# Editing a nanobody against a Nudix hydrolase domain

The target was a Nudix hydrolase domain-containing protein, possibly just one domain of it. Its site spanned strands, loops and part of a helix, mixing aromatic and charged side chains.

Target sequence: MFVLAWVTLEGEQKRKLGDGGKVVFVEHPKRGWEIPGGHLEPGETPEQALLRELKEETGLDGIIRHWNKEYYPKGWVAHVTTQVAEPEQWSVNDDKVRTVKWWDEIPPLIEWTREEFSDLTDWCFNL

Starting nanobody: QVQLQESGGGLVQAGGSLRLSCAASGSIHGINAMGWYRQAPGKEREFVATITRDGITNYADSVKGRFTISRDNAKNTVYLQMNSLKPEDTAVYYCAVEWSPPFDPDYVEIYWGQGTQVTVSS

Co-folded model of the target and the binder:
């Protein structure tokens, strides 16, 4: 099982990527831009795994608002809100993360599909 | 979360043909490859054929030239056209889909159908 974080800024009106919304992405050296996440470690709950991966990959803390348990066969996507809009410096504890950035559109992709992020932005907008 | 519905099995005479179908539904995003495996009584499940989303096919040596795999990406459906059937092809045929987490393409999960019986009489 795995978890993924769809991270938005707390207190903003929901908007889609490409229509004024912003979402946190992380850049993997080989896979390109993606959203934070990973597999559960032994003994973790989905919430523990999500917040751990978010902290490791971005340095962010956040609040889990909703789960999408239906989009992936063996993984869940969380809508997460954070209070940190633009840190002076990202606190990353993961050597597989090259860059962290707020994107206001679907970023250039290598391994991930545009459809995934289009579906997830629509999902989050309708919450 | 992934649901696989197989059809098209049955009884056929040696030299005959069958077409198997398998439709995937539910949480289907991230399906990379679809395929067929088979299991004869008292034997281990064995590979038959796979097809990637891009149409790249792979076949077991025992079925090359006789079986053809195809897929309809819009319907998330895979087909196996089985021609020149032999009694040795008698087995339960299982639909399989290969799925990977988007952040870990080397981690492959396989989802299995319930199987459809193919019986080839001599």

All structures and binding effects here were computed, not measured, so read them as predictions. Numbering runs sequentially along each chain, with no antibody scheme. Each mutant was built from and compared with the baseline, the best design up to that point.

## Y to L at position 111

Taken alone, Y to L at position 111 was predicted to tighten binding, and became the baseline. The starting nanobody could not be placed reliably on the target, whereas the mutant rested CDR3 residue L111 against target P73. Leucine plausibly suited that nonpolar ring, though no earlier contacts were available for comparison.

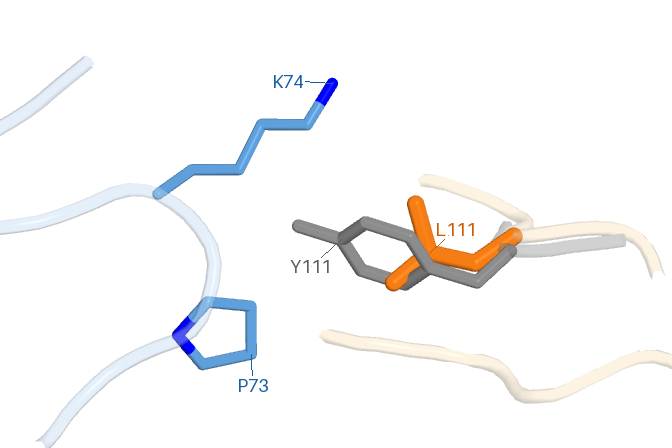
Y to L at position 111, with the old side chain gray, the new one orange, and target P73 and K74 blue. Each close-up shows one of several predicted models, with close polar atoms joined by dashes; the text follows the consensus of the predictions, so the two can differ.

## F to Y at position 103

Against the baseline, F to Y at position 103 lowered predicted affinity. In CDR3, F103 had nestled among target F2, L4, G38 and H39, its backbone hydrogen-bonding to target R31. The mutant had no dependable binding orientation, perhaps because this largely nonpolar niche could not accommodate a hydroxyl.

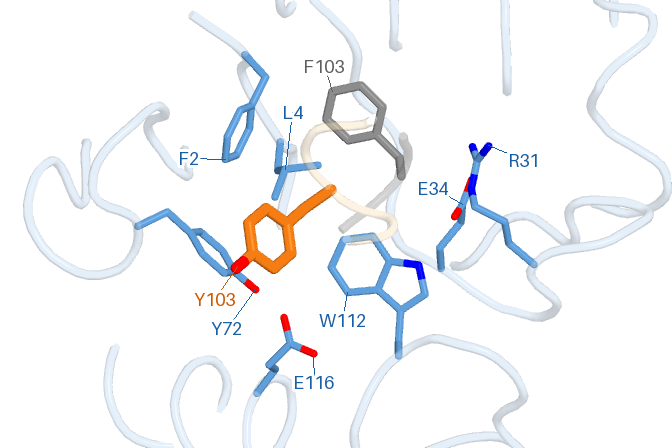
F to Y at position 103, with target F2, L4, R31 and W112.

## E to F at position 109

For E to F at position 109, predicted binding was much stronger, and the edit was kept. CDR3 residue E109 had formed a salt bridge with target K74. Phenylalanine still lay against that lysine and also reached target F2, suggesting that nonpolar burial outweighed the charge pair. Binder Q1 and H29 gained contacts, while binder S27 lost some.

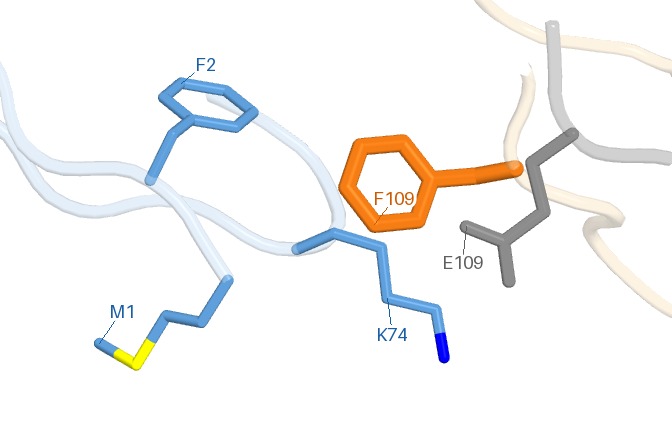
E to F at position 109, with target M1, F2 and K74.

## P to F at position 102, Y to Q at position 107

Swapping in P to F at position 102 and Y to Q at position 107 gave a far weaker predicted binder. In CDR3, P102 had touched target Y72 and W112, and Y107 had leaned on target H39. No reliable placement remained, and the two edits' effects could not be separated.

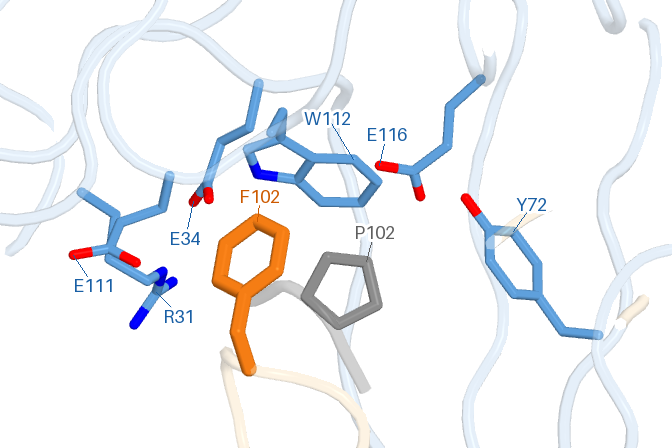
P to F at position 102, with target Y72, E111 and W112.

## D to Y at position 104

Introduced into CDR3, D to Y at position 104 was a large setback for modelled binding. D104 had hydrogen-bonded to target H39, and the mutant's placement was uncertain. A bulky ring probably could not reproduce that short polar link.

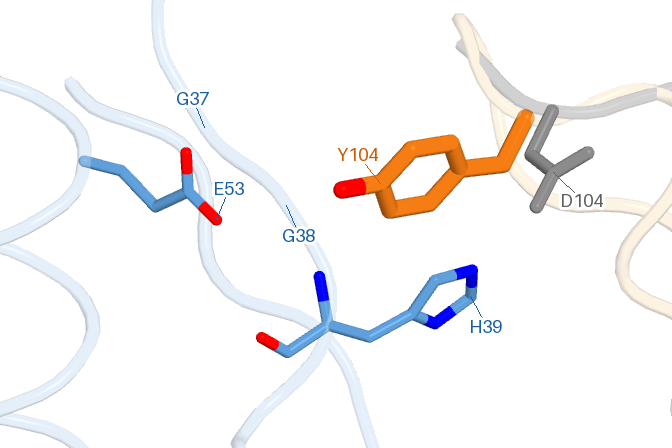
D to Y at position 104, laid onto the earlier design's pose, with target G38, H39 and E53.

## F to N at position 103

On its own, F to N at position 103 was expected to loosen binding. Asparagine kept the backbone hydrogen bond to target R31 and contact with L4, but lost target F2, G38 and H39. The small polar group apparently underfilled the niche, even though binder P105 now touched target R31.

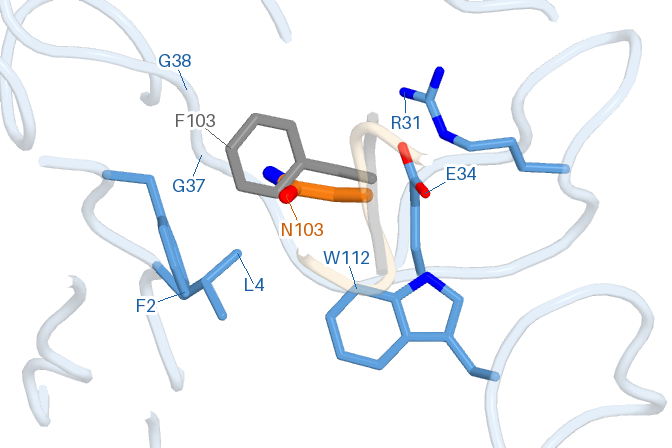
F to N at position 103, with target F2, L4, R31 and G38.

## P to V at position 102

Relative to the baseline, P to V at position 102 sharply lowered predicted affinity. Valine kept target W112 and traded target Y72 for E111. Binder Y107 gained a hydrogen bond to target M1's backbone, but binder L111 lost target K74. Proline restricts the backbone, so it may have been shaping the whole loop.

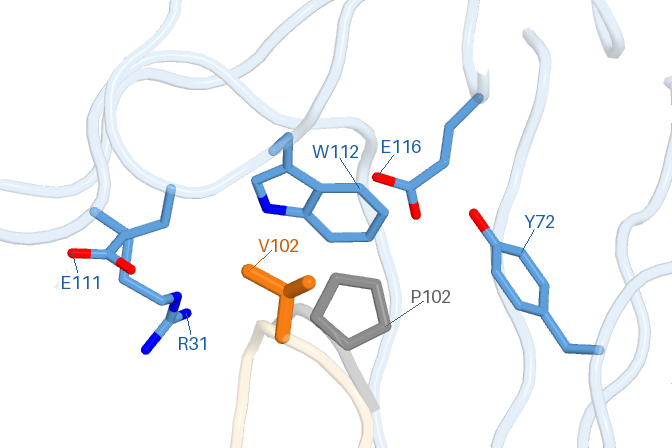
P to V at position 102, with target Y72, E111 and W112.

## H to F at position 29, P to G at position 102

For H to F at position 29 with P to G at position 102, computed binding was much weaker. CDR1 residue H29 had rested on target T113, and P102 on target Y72 and W112. The mutant found no trustworthy fit. Glycine may have slackened CDR3, but neither edit was isolated here.

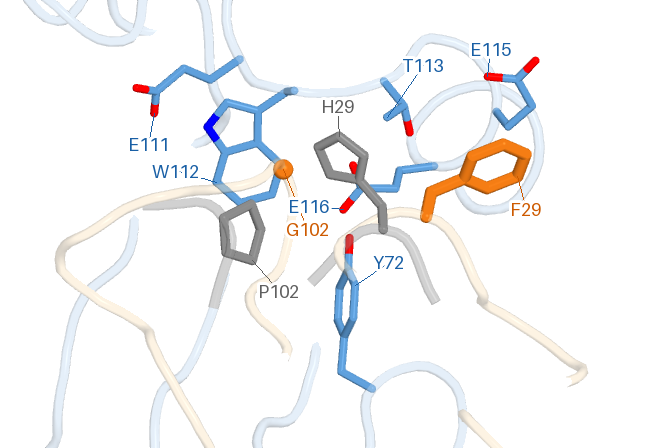
H to F at position 29 and P to G at position 102, with target Y72, W112 and T113.

## F to M at position 103, D to F at position 104

With F to M at position 103 and D to F at position 104, the nanobody ended up a far weaker predicted binder. The edits removed both the ring beside target F2 and L4 and the carboxylate bonded to target H39. The complex became uncertain, and either loss could have contributed.

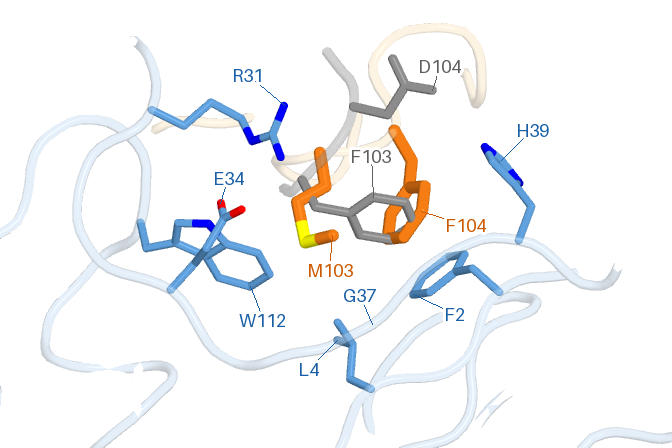
F to M at position 103 and D to F at position 104, with target F2, L4 and H39.

## H to F at position 29, F to E at position 109

Introduced together, H to F at position 29 and F to E at position 109 were a major predicted setback. F29 kept target T113 and added E115 and E116. However, E109 lost target F2 and only grazed K74, while binder W99 lost target Y72. Undoing the earlier gain at 109 probably mattered, leaving F29's own effect unclear.

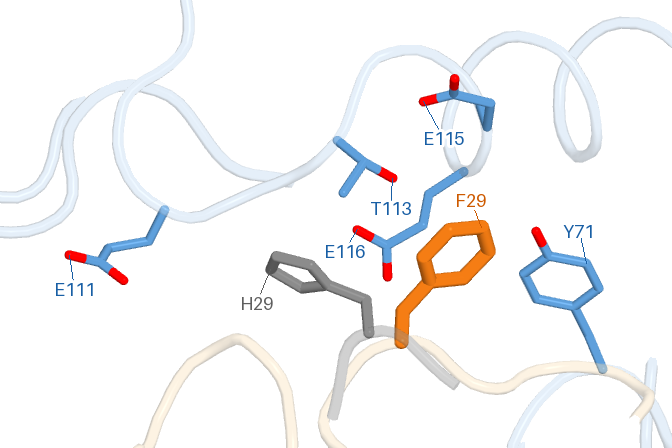
H to F at position 29, with target T113, E115 and E116.

## P to G at position 102

Taken alone, P to G at position 102 was predicted to weaken binding greatly. Glycine lost target Y72 and merely brushed target R31, E111 and W112. Binder F103 gained target W112, but binder L111 again lost target K74, consistent with proline organizing the loop.

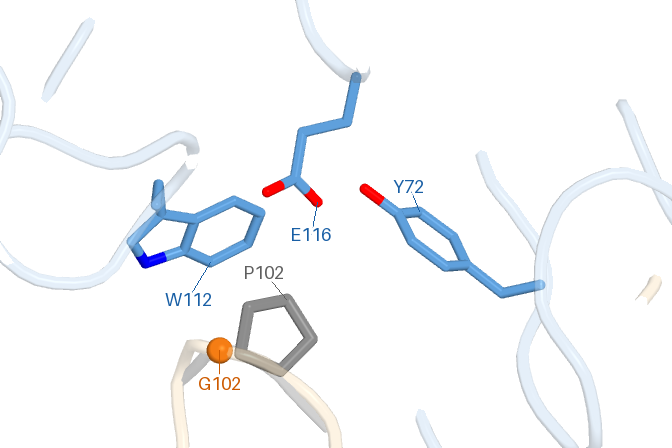
P to G at position 102, with target Y72, W112 and E116.

## W to S at position 99

Compared with the baseline, W to S at position 99 reduced modelled affinity. This CDR3 tryptophan had spanned target F2, Y72 and P73, whereas serine reached only P73. Backbone hydrogen bonds from binder Q1 and S27 rearranged, apparently without making up for the lost aromatic surface.

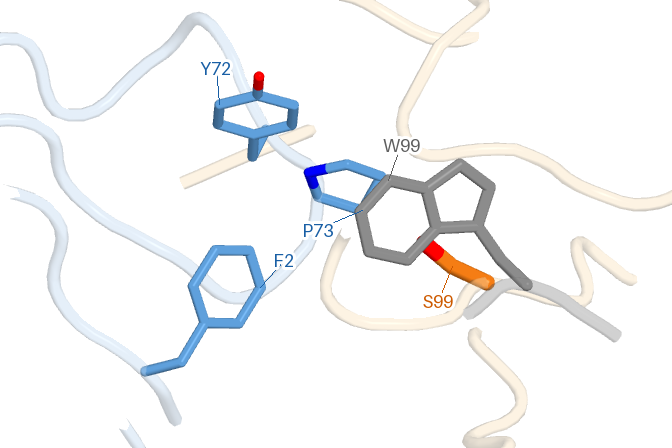
W to S at position 99, with target F2, Y72 and P73.

## F to W at position 103

For F to W at position 103, expected binding was far lower, and no convincing arrangement emerged. Tryptophan was probably too large for the space among target F2, L4, G38 and H39. With the tyrosine and asparagine results, this suggested a niche selective for both size and polarity.

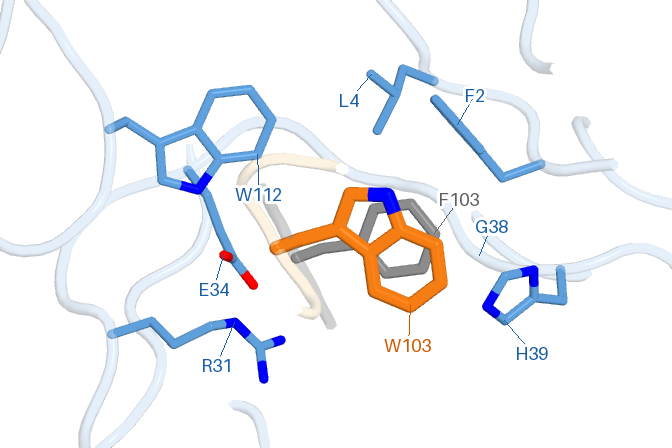
F to W at position 103, with target F2, L4, G38 and H39.

## W to Y at position 99, F to E at position 109

Swapping in W to Y at position 99 and F to E at position 109 left a much weaker predicted binder. Y99 kept target F2 and P73 but exchanged Y72 for K74. E109 regained its salt bridge to target K74 and lost F2. Binder Q1 lost backbone hydrogen bonds, while binder S27 and H29 gained contacts. The restored charge pair seemed insufficient, though either edit could have done harm.

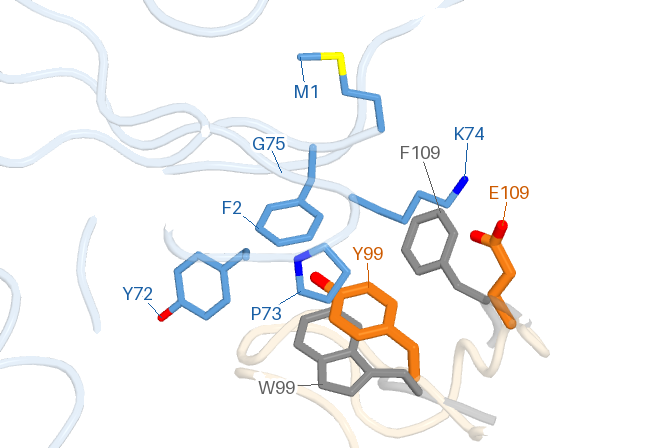
W to Y at position 99 and F to E at position 109, with target F2, Y72, P73 and K74.

## Y to L at position 107

Introduced into the baseline, Y to L at position 107 was a setback for computed binding. Leucine scarcely reached target H39, where tyrosine had rested. Although binder S27 gained target Y72, binder F109 lost target F2 and binder L111 lost target K74. The ring may therefore have supported its CDR3 neighbors too.

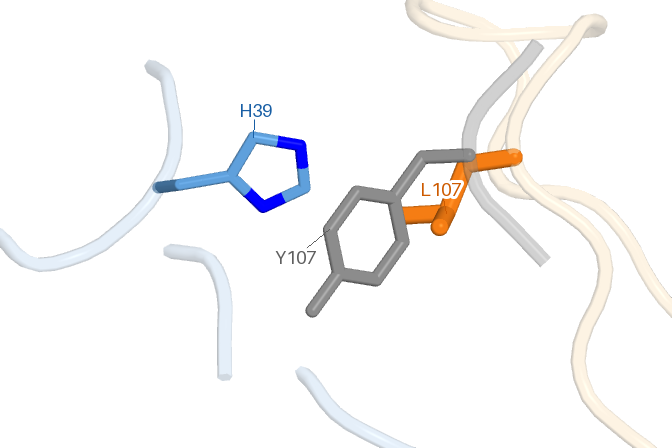
Y to L at position 107, with target H39.

## S to V at position 27, N to K at position 32

Taken together, S to V at position 27 and N to K at position 32 were predicted to tighten binding, and both joined the baseline. In CDR1, S27 had hydrogen-bonded to target Y71's backbone, whereas valine lay against target Y71 and Y72. Binder P102 lost target Y72. Position 32 made no lasting contact before or after. Valine's nonpolar fit offered a plausible explanation, but neither edit was tested alone.

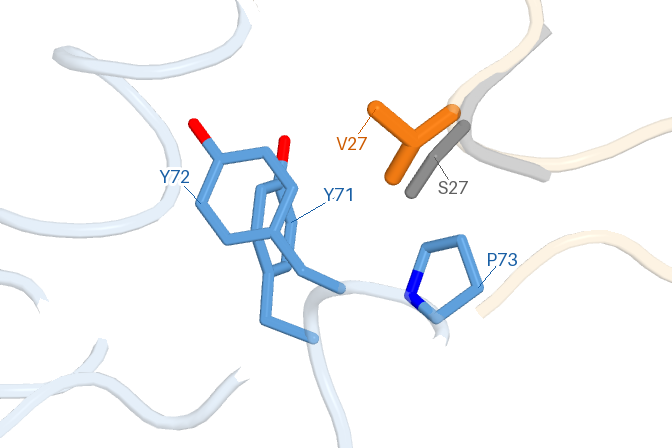
S to V at position 27, with target Y71, Y72 and P73.

## Y to Q at position 107, F to R at position 109

Against the new baseline, Y to Q at position 107 with F to R at position 109 steeply lowered predicted affinity. Q107 lost target H39, while R109 lost target F2 and brought a positive charge near target K74, probably causing repulsion. The nanobody shifted, with its Q1 losing contacts and its V27 and H29 finding new partners. Both edits may have contributed.

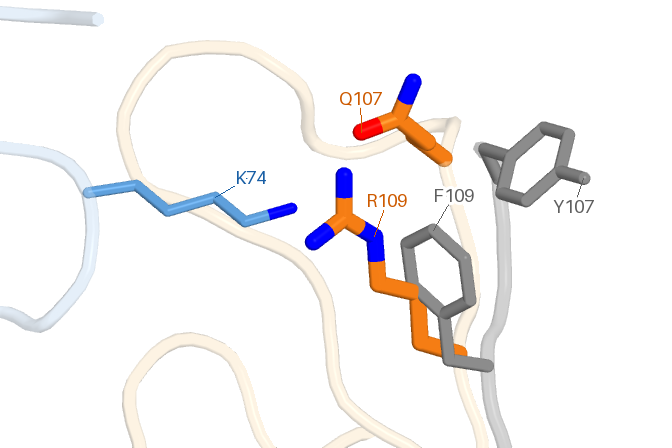
F to R at position 109 and Y to Q at position 107, with the old binder laid onto the new pose beside target K74.

## P to I at position 102

For P to I at position 102, modelled binding was much lower. Isoleucine kept target W112 and added target E111, and binder F103 gained contact with target R31. Yet binder L111 lost target K74, and binder Q1 lost its hydrogen bond to target Y72's backbone. Nonpolar bulk apparently could not replace proline's geometry.

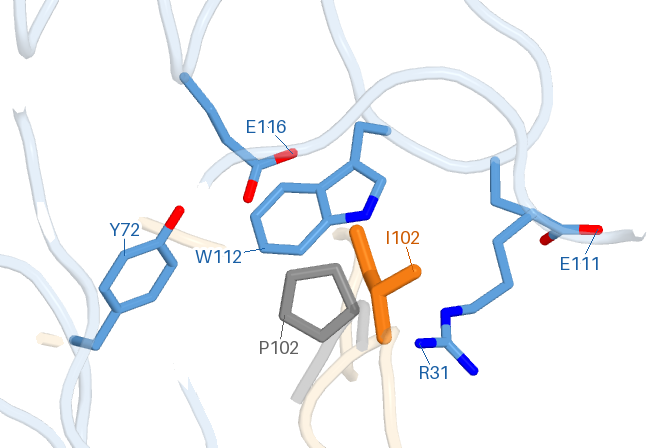
P to I at position 102, with target Y72, E111 and W112.

## The final design

The best design carried S to V at position 27, N to K at 32, E to F at 109 and Y to L at 111. Its predicted binding far exceeded the start's, with a confidently modelled interface.

Final sequence: QVQLQESGGGLVQAGGSLRLSCAASGVIHGIKAMGWYRQAPGKEREFVATITRDGITNYADSVKGRFTISRDNAKNTVYLQMNSLKPEDTAVYYCAVEWSPPFDPDYVFILWGQGTQVTVSS

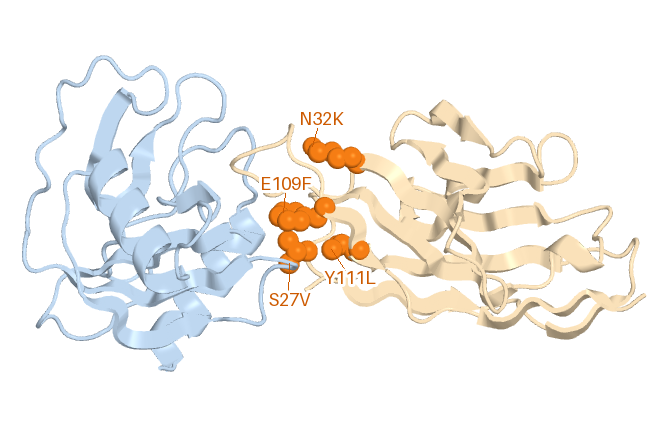
The final complex, with the target pale blue, the binder pale orange and side chains that differ from the start as orange spheres.

## What this target wants from a binder

The predictions favored an interface carried by CDR3. Binder F103 filled the niche at target F2, L4, G38 and H39, while binder W99, F109 and L111 covered the patch formed by target F2 and Y72 to K74 with aromatic or aliphatic side chains. Binder P102 supplied a rigid ring beside target W112. Target H39 was best served by binder D104's hydrogen bond and Y107's aromatic ring.

Outside CDR3, binder Q1 hydrogen-bonded to the target backbone from E70 to Y72, and binder H29 rested on target T113. Binder V27 lay against target Y71 and Y72, though its benefit was seen only alongside K32.

The predictions argued against replacing the binder's proline at 102, changing size or polarity at 103, putting a bulky ring at 104, shrinking 99 or 107, or placing a charge at 109, even one that could pair with target K74.